The target is a DUF5678 domain-containing protein from the Parcubacteria group.

Target sequence: MSEKFIGKNIKLSLEFDRYLSKHPDTFKKIPKGACVVITVKGDDAFNRQSKILVDKTRTKTRKCIEARKEGSRWILQPSAV

Starting nanobody, numbered sequentially along the chain: QVKLQESGGGLVQPGESLTLSCAVSVRISSFNAMGWYRQAPGKQREMVASIILDSETLYLDSVKGRFTVSRDNTKNTVKLQMNSLKPEDTAIYYCNALSLDGGIRDTYWGQGTQVTVSS

The predicted pose of the binder on its target:
């Protein structure tokens, strides 16, 4: 796993945390203890690597939610995993 | 069990300084980022400062040059040095930690410490 991917994922996760602090209605939609995977609209390479890592982390019975960055907005949607 | 405990809050005059400290029940090297958020009455919580891994820092624009975030792996603490405090810095300050394991993010929060700068 590249340092570039790890660094980007950390920064996006911090950006998502800042977004949630300003959008309590979005925060309410995330179940407690839910697995959250970060993706970015238009970045297929990042999205593929992010989803591969979640699959390997063995989230068999846990519900995971995709947090997808689309410009300045974040969209929550069910994850395949 | 990850526990974060803030200390160092209090009442100060404008222009004075405070140092906030966050004690962590696990090694802080296990987190990808740590930092501080604040929430003033009637306002939304906002990020104040973050330290990513062990060196890169991010700051809210209104605190740049006045606040410094740092981590001490030996004492297992994260600190926020707050200089030149202003009434608008009045808020509850929360310590925050981010773990990213296999693409899955987990976040941890302290209970908060009150900082009041008299107007």
């Amino acid at each position: 796993m590249s340092e570039k991917f790890i660094g980007k994922n950390i920064k996006l996760s911090l950006e998502f945390d800042r977004y949630l602090s300003k959008h309590p209605d979005t925060f309410k939609k995330i179940p407690k203890g839910a697995c959250v995977v970060i993706t970015v609209k238009g970045d297929d390479a990042f999205n593929r690597q992010s989803k591969i890592l979640v699959d390997k982390t063995r989230t068999k019975t846990r519900k995971c939610i995709e947090a997808r960055k689309e410009g300045s907005r974040w969209i929550l949607q069910p994850s395949a995993v | 069990q990850v526990k974060l405990q803030e200390s160092g809050g209090g009442l100060v005059q404008p222009g004075e300084s405070l140092t906030l400290s966050c004690a962590v029940s696990v090694r802080i090297s296990s987190f990808n980022a740590m930092g501080w958020y604040r929430q003033a009455p009637g306002k939304q919580r906002e990020m104040v400062a973050s330290i990513i891994l062990d060196s890169e820092t991010l700051y809210l624009d209104s605190v740049k040059g006045r606040f410094t975030v740092s981590r001490d792996n030996t004492k297992n603490t994260v600190k926020l040095q707050m200089n030149s405090l202003k009434p608008e810095d009045t808020a509850i300050y929360y310590c925050n930690a981010l773990s990213l394991d296999g693409g899955i993010r987990d976040t941890y929060w302290g209970q908060g410490t009150q900082v009041t700068v008299s107007s």

All structures and outcomes here are computed predictions, and no binding has been measured.

## Round 1: G102L

The binder's Gly102, in CDR3, hydrogen-bonds through its backbone to target Thr57. Under G102L, predicted binding is impaired relative to the starting design, which remains our reference, the best design so far. The variant cannot be placed reliably on the target. Leucine may crowd the site or restrict a backbone that needs glycine's freedom.

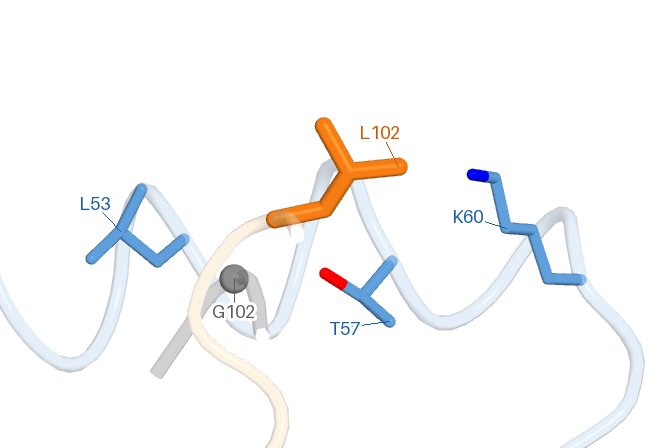
G102L near target Leu53, Thr57 and Lys60, with the old side chain gray, the new one orange and target residues blue. Dashes in these pictures mark polar contacts in a single prediction; the description keeps to bonds found in a majority of the models.

## Round 2: A33L

Ala33, in the binder's CDR1, rests against target Leu14. If A33L is introduced, the predicted verdict is severe impairment. No dependable binding geometry emerges, suggesting room here for a methyl group and little more.

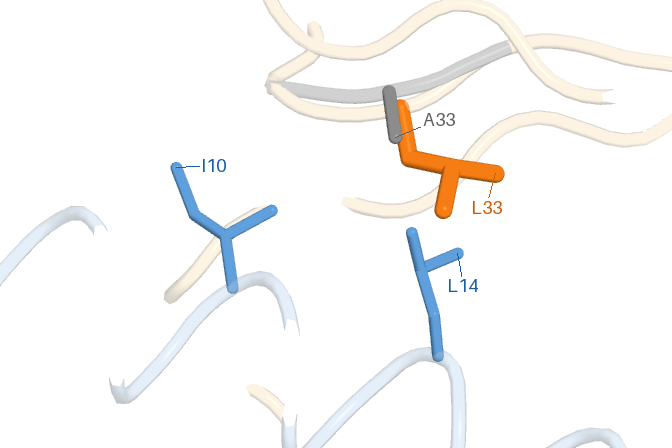
A33L laid onto the reference pose, with target Ile10 and Leu14.

## Round 3: E56T and L58V

In the binder's CDR2, Glu56 forms a salt bridge with target Lys11, while Leu58 grazes target Leu14 and Arg18. For predicted binding, E56T with L58V is very harmful. The arrangement of the complex becomes uncertain. Threonine cannot supply the salt bridge, a plausible cause, but the two mutations cannot be separated.

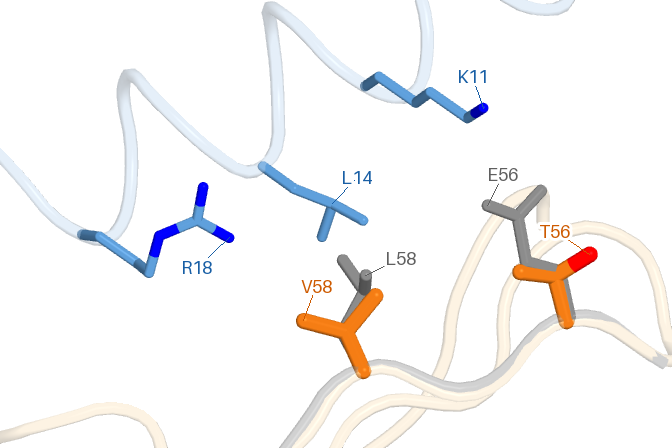
E56T and L58V laid onto the reference pose, with target Lys11, Leu14 and Arg18.

## Round 4: E56D

E56D keeps the binder's negative charge opposite target Lys11 but shortens the side chain by one carbon. Compared with the reference, it produces looser predicted binding. Its placement is unreliable too. Charge alone appears insufficient, and the salt bridge probably needs glutamate's reach.

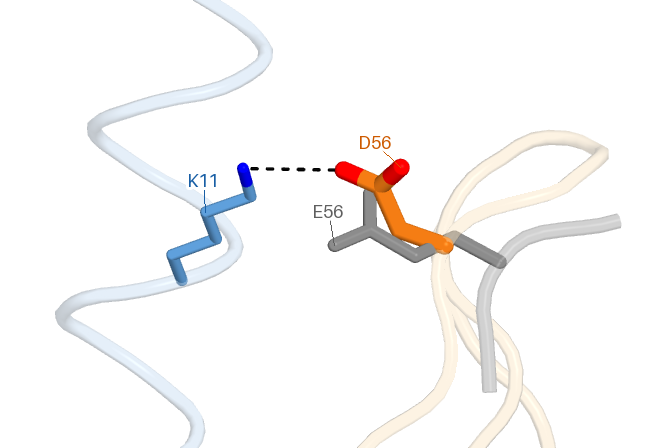
E56D beside target Lys11.

## Round 5: L53Q

The binder's Leu53, in CDR2, lies against target Ile10. L53Q leaves predicted affinity about as it is, so the reference stands. Glutamine keeps the Ile10 contact, which suggests that this position does not require a fully hydrophobic side chain.

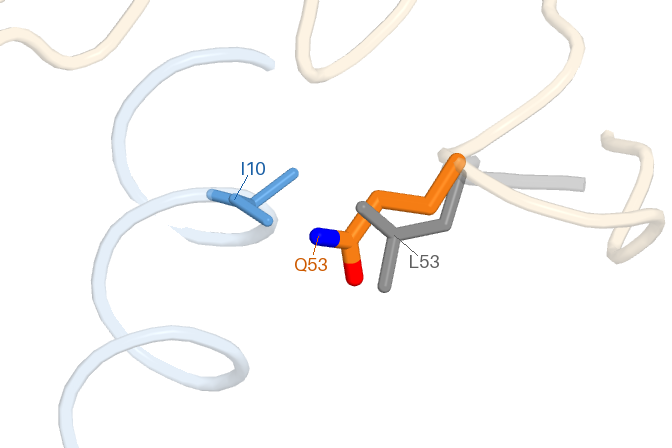
L53Q beside target Ile10.

## Round 6: N32D and G102S

The binder's Asn32, in CDR1, contacts target Ile10, and its Gly102 holds the backbone hydrogen bond to target Thr57. With N32D and G102S, we get a looser predicted binder than the reference. Its position on the target is unresolved. A charge beside hydrophobic Ile10 could be costly, as could losing glycine, and this round cannot distinguish them.

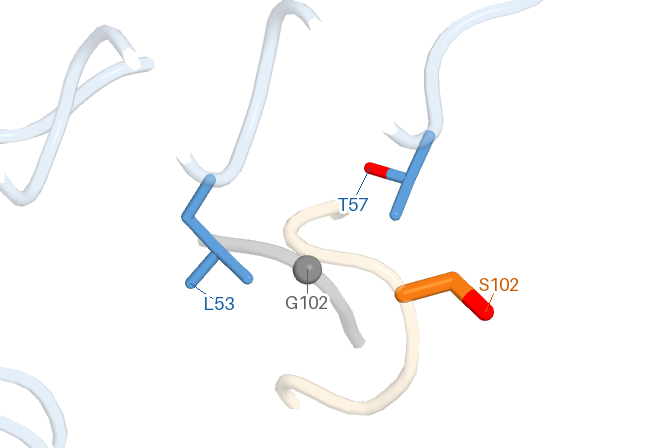
G102S near target Leu53 and Thr57.

## Round 7: G102S

Now G102S is tested alone, at the binder position that bonds to target Thr57. Under this mutation, predicted binding is impaired. Again there is no trustworthy placement. Serine could thus account for the previous loss without N32D. Since both small and bulky replacements do poorly, the loop probably depends on glycine's flexibility or its lack of a side chain.

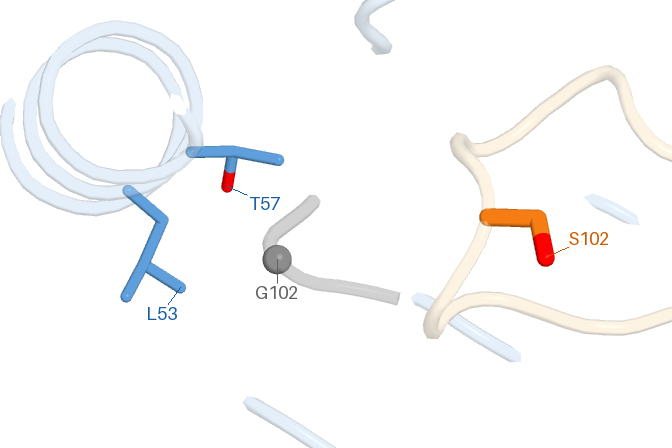
G102S laid onto the reference pose, with target Leu53 and Thr57.

## Round 8: G103A

The binder's Gly103, in CDR3, only brushes target Asn9, Val36, Val37, Leu53 and Val54. If G103A is introduced, the predicted verdict is improvement, and this variant becomes the reference.

The new methyl group nestles against target Phe5, Ser50 and Leu53, apparently filling a small, largely hydrophobic hollow. Meanwhile, binder Gly102 loses its hydrogen bond to target Thr57, and binder Ile104 loses contact with target Val54. That hydrogen bond therefore seems dispensable.

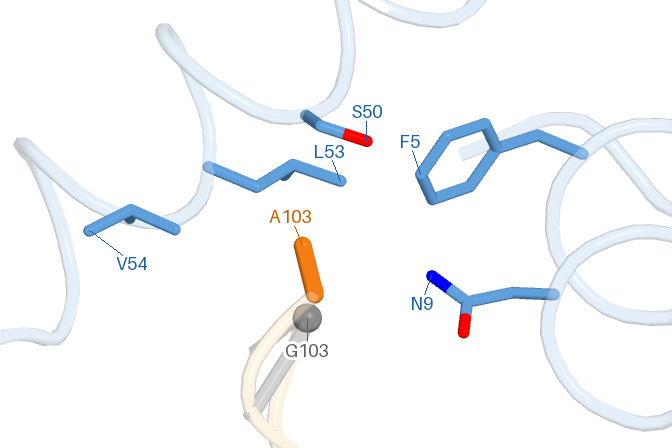
G103A among target Phe5, Asn9, Ser50, Leu53 and Val54.

## Round 9: A33I and I104W

The binder's Ala33 touches target Leu14, and its Ile104, in CDR3, now sits against target Cys35 and Thr57. For predicted binding, A33I with I104W is very harmful. The model finds no convincing fit. Isoleucine may overfill position 33 as leucine seemed to, so we cannot judge the tryptophan independently.

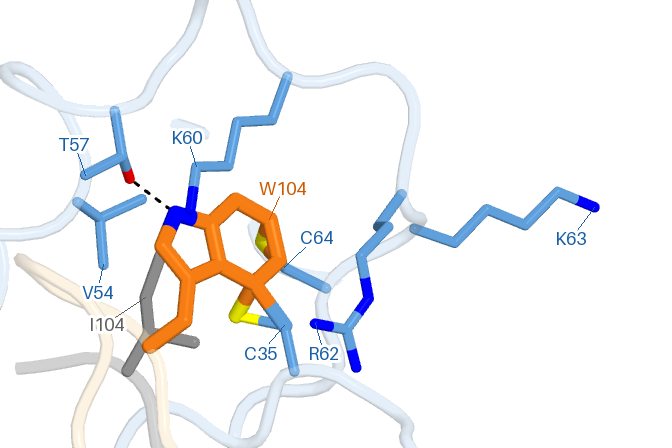
I104W with target Cys35, Val54, Thr57, Lys60, Arg62, Lys63 and Cys64.

## Round 10: R105V and T107Y

The binder's Arg105, in CDR3, forms a salt bridge with target Asp17, a hydrogen bond to Ser13 and a backbone-to-backbone hydrogen bond with Val36. It also lies against target Ser13, Val36 and Ile38, whereas binder Thr107 merely skims Asp17.

Compared with the reference, R105V with T107Y produces much looser predicted binding. No reliable complex results. Valine lacks arginine's charge and reach, which probably matters, although the bulky tyrosine may contribute.

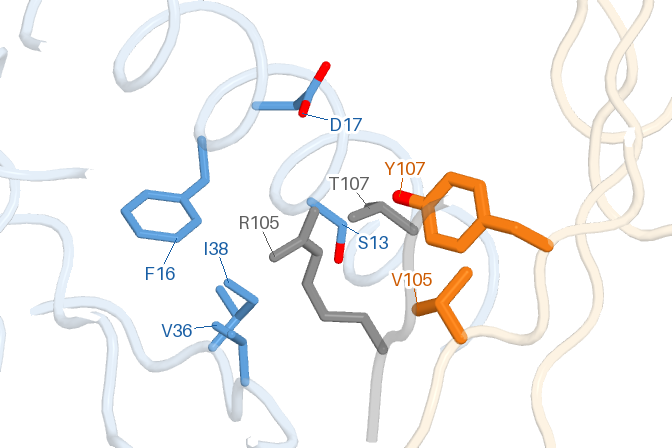
R105V and T107Y with target Ser13, Phe16, Asp17, Val36 and Ile38.

## Round 11: L53R and L58I

In the binder's CDR2, Leu53 contacts target Ile10, and Leu58 lightly touches target Leu14 and Arg18. Together, L53R and L58I improve predicted affinity, and both enter the reference.

Arg53 trades the Ile10 contact for a salt bridge with target Glu3, while Ile58 only grazes Leu14. The new charge pair is a plausible explanation, though neither mutation is tested alone.

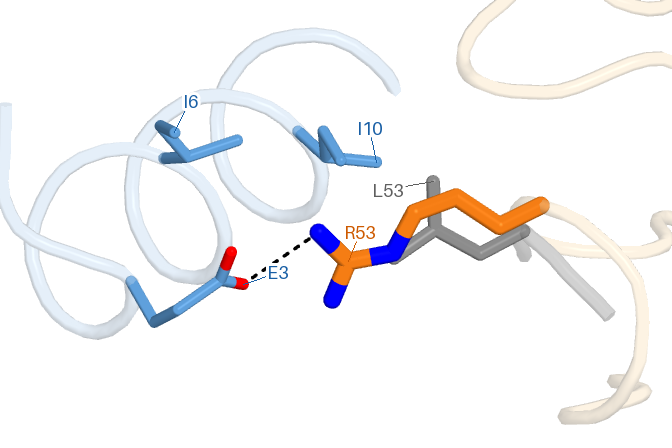
L53R near target Glu3, Ile6 and Ile10.

## Round 12: N32R

N32R replaces the binder's asparagine that meets target Ile10. The result is a looser predicted binder than the reference. Arginine still touches Ile10, so the contacts do not explain the loss. Possibly a long, charged side chain is awkward here without a salt-bridge partner.

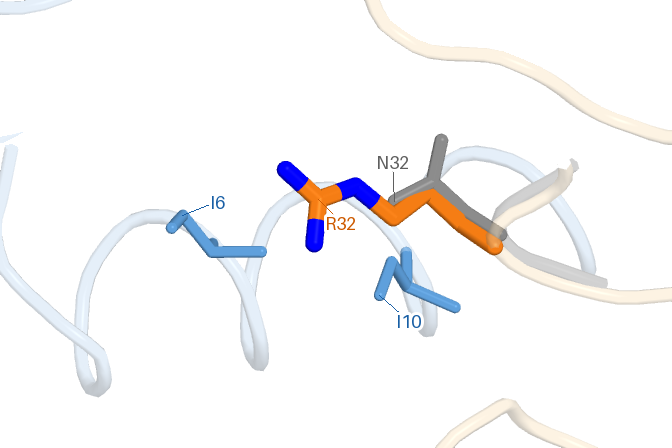
N32R near target Ile6 and Ile10.

## Round 13: I52M

The binder's Ile52, in CDR2, fits against target Ile10, Lys11 and Leu14. Under I52M, predicted binding is severely impaired.

Methionine keeps Ile10 and Lys11 but misses Leu14. Binder Leu98 also loses Leu14, and framework Gln44 loses its hydrogen bond to the backbone of target Lys22. Isoleucine's compact, branched shape may help seat the whole binder.

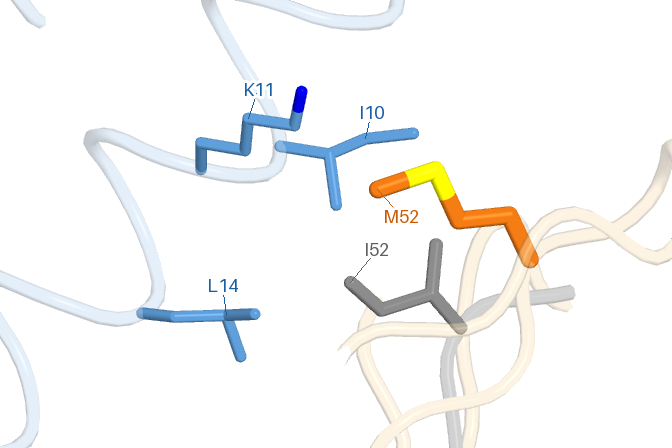
I52M with target Ile10, Lys11 and Leu14.

## Round 14: R53K and A103T

The binder's Arg53 pairs with target Glu3, and its Ala103 sits among target Phe5, Ser50 and Leu53. If R53K and A103T are introduced, the predicted verdict is severe impairment. The binding geometry is left in doubt. Lysine may reach Glu3 less well, or threonine may be too large and polar for the hollow.

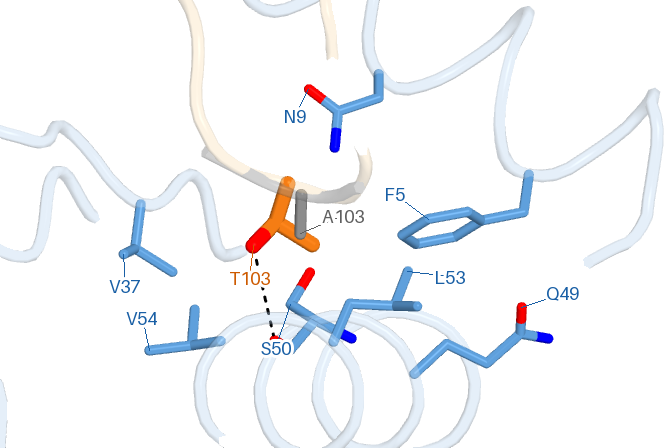
A103T among target Phe5, Asn9, Val37, Gln49, Ser50, Leu53 and Val54.

## Round 15: I52A

I52A trims the binder side chain that spans target Ile10, Lys11 and Leu14. For predicted binding, it is very harmful. The variant finds no well-defined position. Alanine probably leaves a gap, and together with the methionine result this suggests that both volume and shape matter.

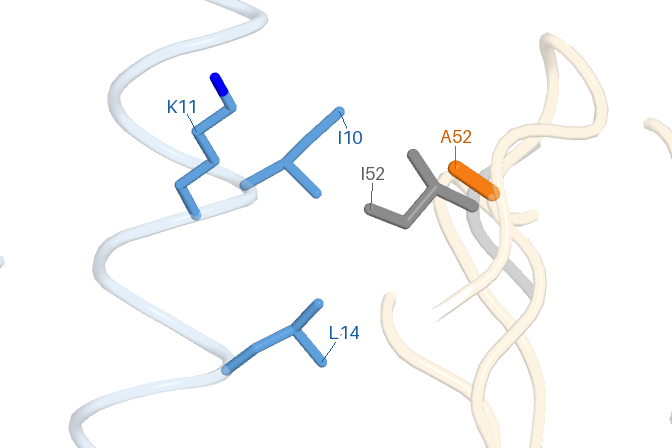
I52A with target Ile10, Lys11 and Leu14.

## Round 16: A33F

A33F puts an aromatic ring where the binder's alanine meets target Leu14. Compared with the reference, it produces much looser predicted binding. The complex cannot be modelled with confidence. Every enlargement tried here fares badly, consistent with very little space beside Leu14.

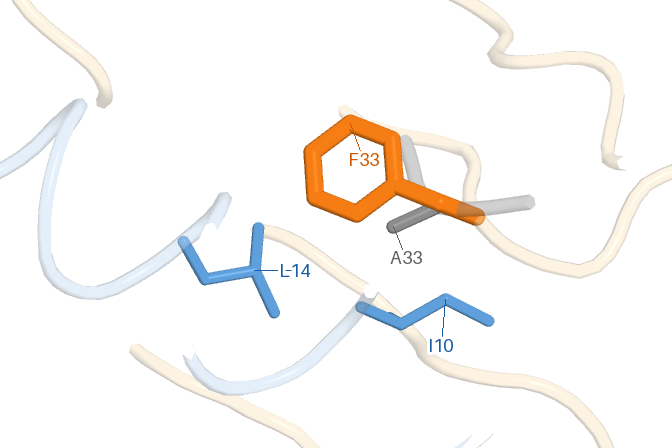
A33F near target Ile10 and Leu14.

## Round 17: S99R

The binder's Ser99, in CDR3, has no lasting contact with the target. S99R improves predicted affinity and joins the reference. Arginine makes no consistent contact either, so the contacts leave this gain unexplained. An effect on loop shape or overall charge is possible.

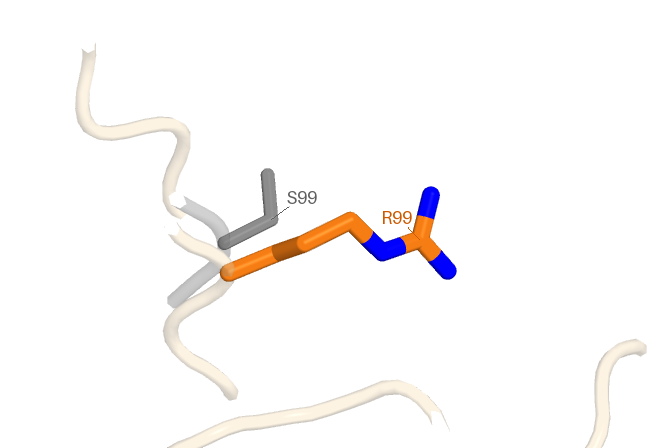
S99R, with no target residue close enough to be drawn.

## Round 18: L98I

The binder's Leu98, in CDR3, lies across target Ile10, Ser13 and Leu14. With L98I, we get a looser predicted binder than the reference.

Isoleucine retains Ser13 and Leu14 but loses Ile10. Elsewhere, binder Arg105 loses a contact with target Phe16, while binder Asp106 gains a salt bridge with target Arg62. Moving the branch nearer the backbone seems to cost more in fit than that bridge repays.

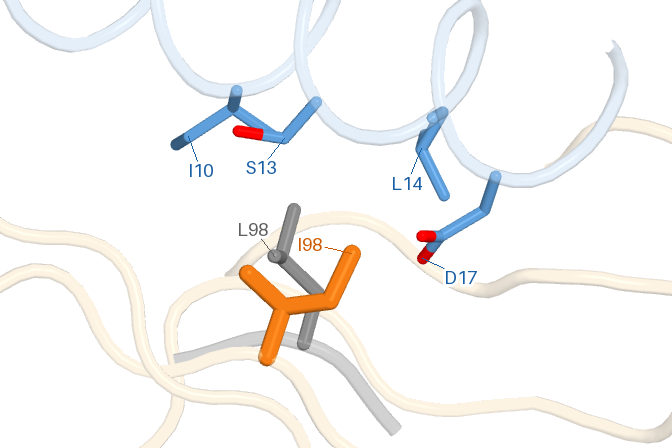
L98I with target Ile10, Ser13, Leu14 and Asp17.

## Round 19: S50D and N96S

The binder's Ser50, in CDR2, just brushes target Leu14, and its Asn96, in CDR3, grazes target Asp17. Under S50D with N96S, predicted binding is improved, and both are kept.

Asp50 rests against Leu14 and forms a salt bridge with target Arg18, while Ser96 makes no persistent contact. The binder's framework Tyr37 now meets target Asp17 and hydrogen-bonds to the Arg18 backbone. Binder Arg105 shifts its hydrogen bond with target Ser13 onto that residue's backbone. The salt bridge may help, and the smaller serine may make room for Tyr37, but credit belongs to the pair.

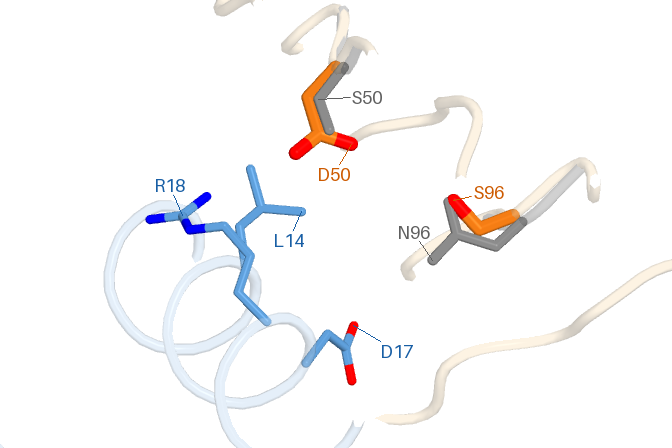
S50D and N96S with target Leu14, Asp17 and Arg18.

## The resulting design

The best design carries S50D, L53R, L58I, N96S, S99R and G103A. It is predicted to bind far better than the starting nanobody, and its interface is modelled with confidence.

Final sequence: QVKLQESGGGLVQPGESLTLSCAVSVRISSFNAMGWYRQAPGKQREMVADIIRDSETIYLDSVKGRFTVSRDNTKNTVKLQMNSLKPEDTAIYYCSALRLDGAIRDTYWGQGTQVTVSS

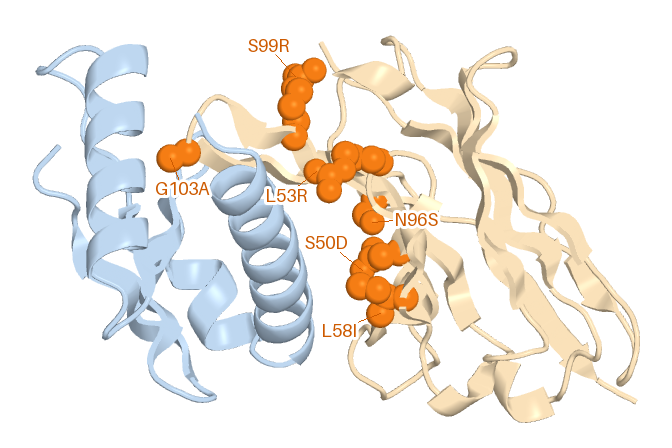
The final complex, with the target pale blue, the binder pale orange and side chains that differ from the start as orange spheres.

## What this target wants

The predictions favor closely fitted hydrophobic side chains over the target's helical Ile10 and Leu14, supplied by binder Ala33, Ile52 and Leu98. They also favor a methyl group at binder position 103, facing target Phe5, Ser50 and Leu53, with glycine retained at 102.

Around this core, they favor complementary charges of suitable length. Binder Asp50 meets target Arg18, Arg53 meets Glu3, Glu56 meets Lys11, and Arg105 meets Asp17 while pairing its backbone with the target strand at Val36. Only Glu56 among these is tested by a single mutation. Binder Tyr37, Gln44, Arg45 and Met47 extend the interface over target Asp17, Arg18, Ser21 and Lys22, though none is varied. Arginine is also favored at binder position 99, for reasons unknown.

On the binder, the predictions argue against enlarging Ala33, shrinking or reshaping Ile52, shortening Glu56, replacing Gly102, or putting arginine at 32 or isoleucine at 98. Even a conservative substitution can weaken predicted binding when its shape or reach no longer matches the site.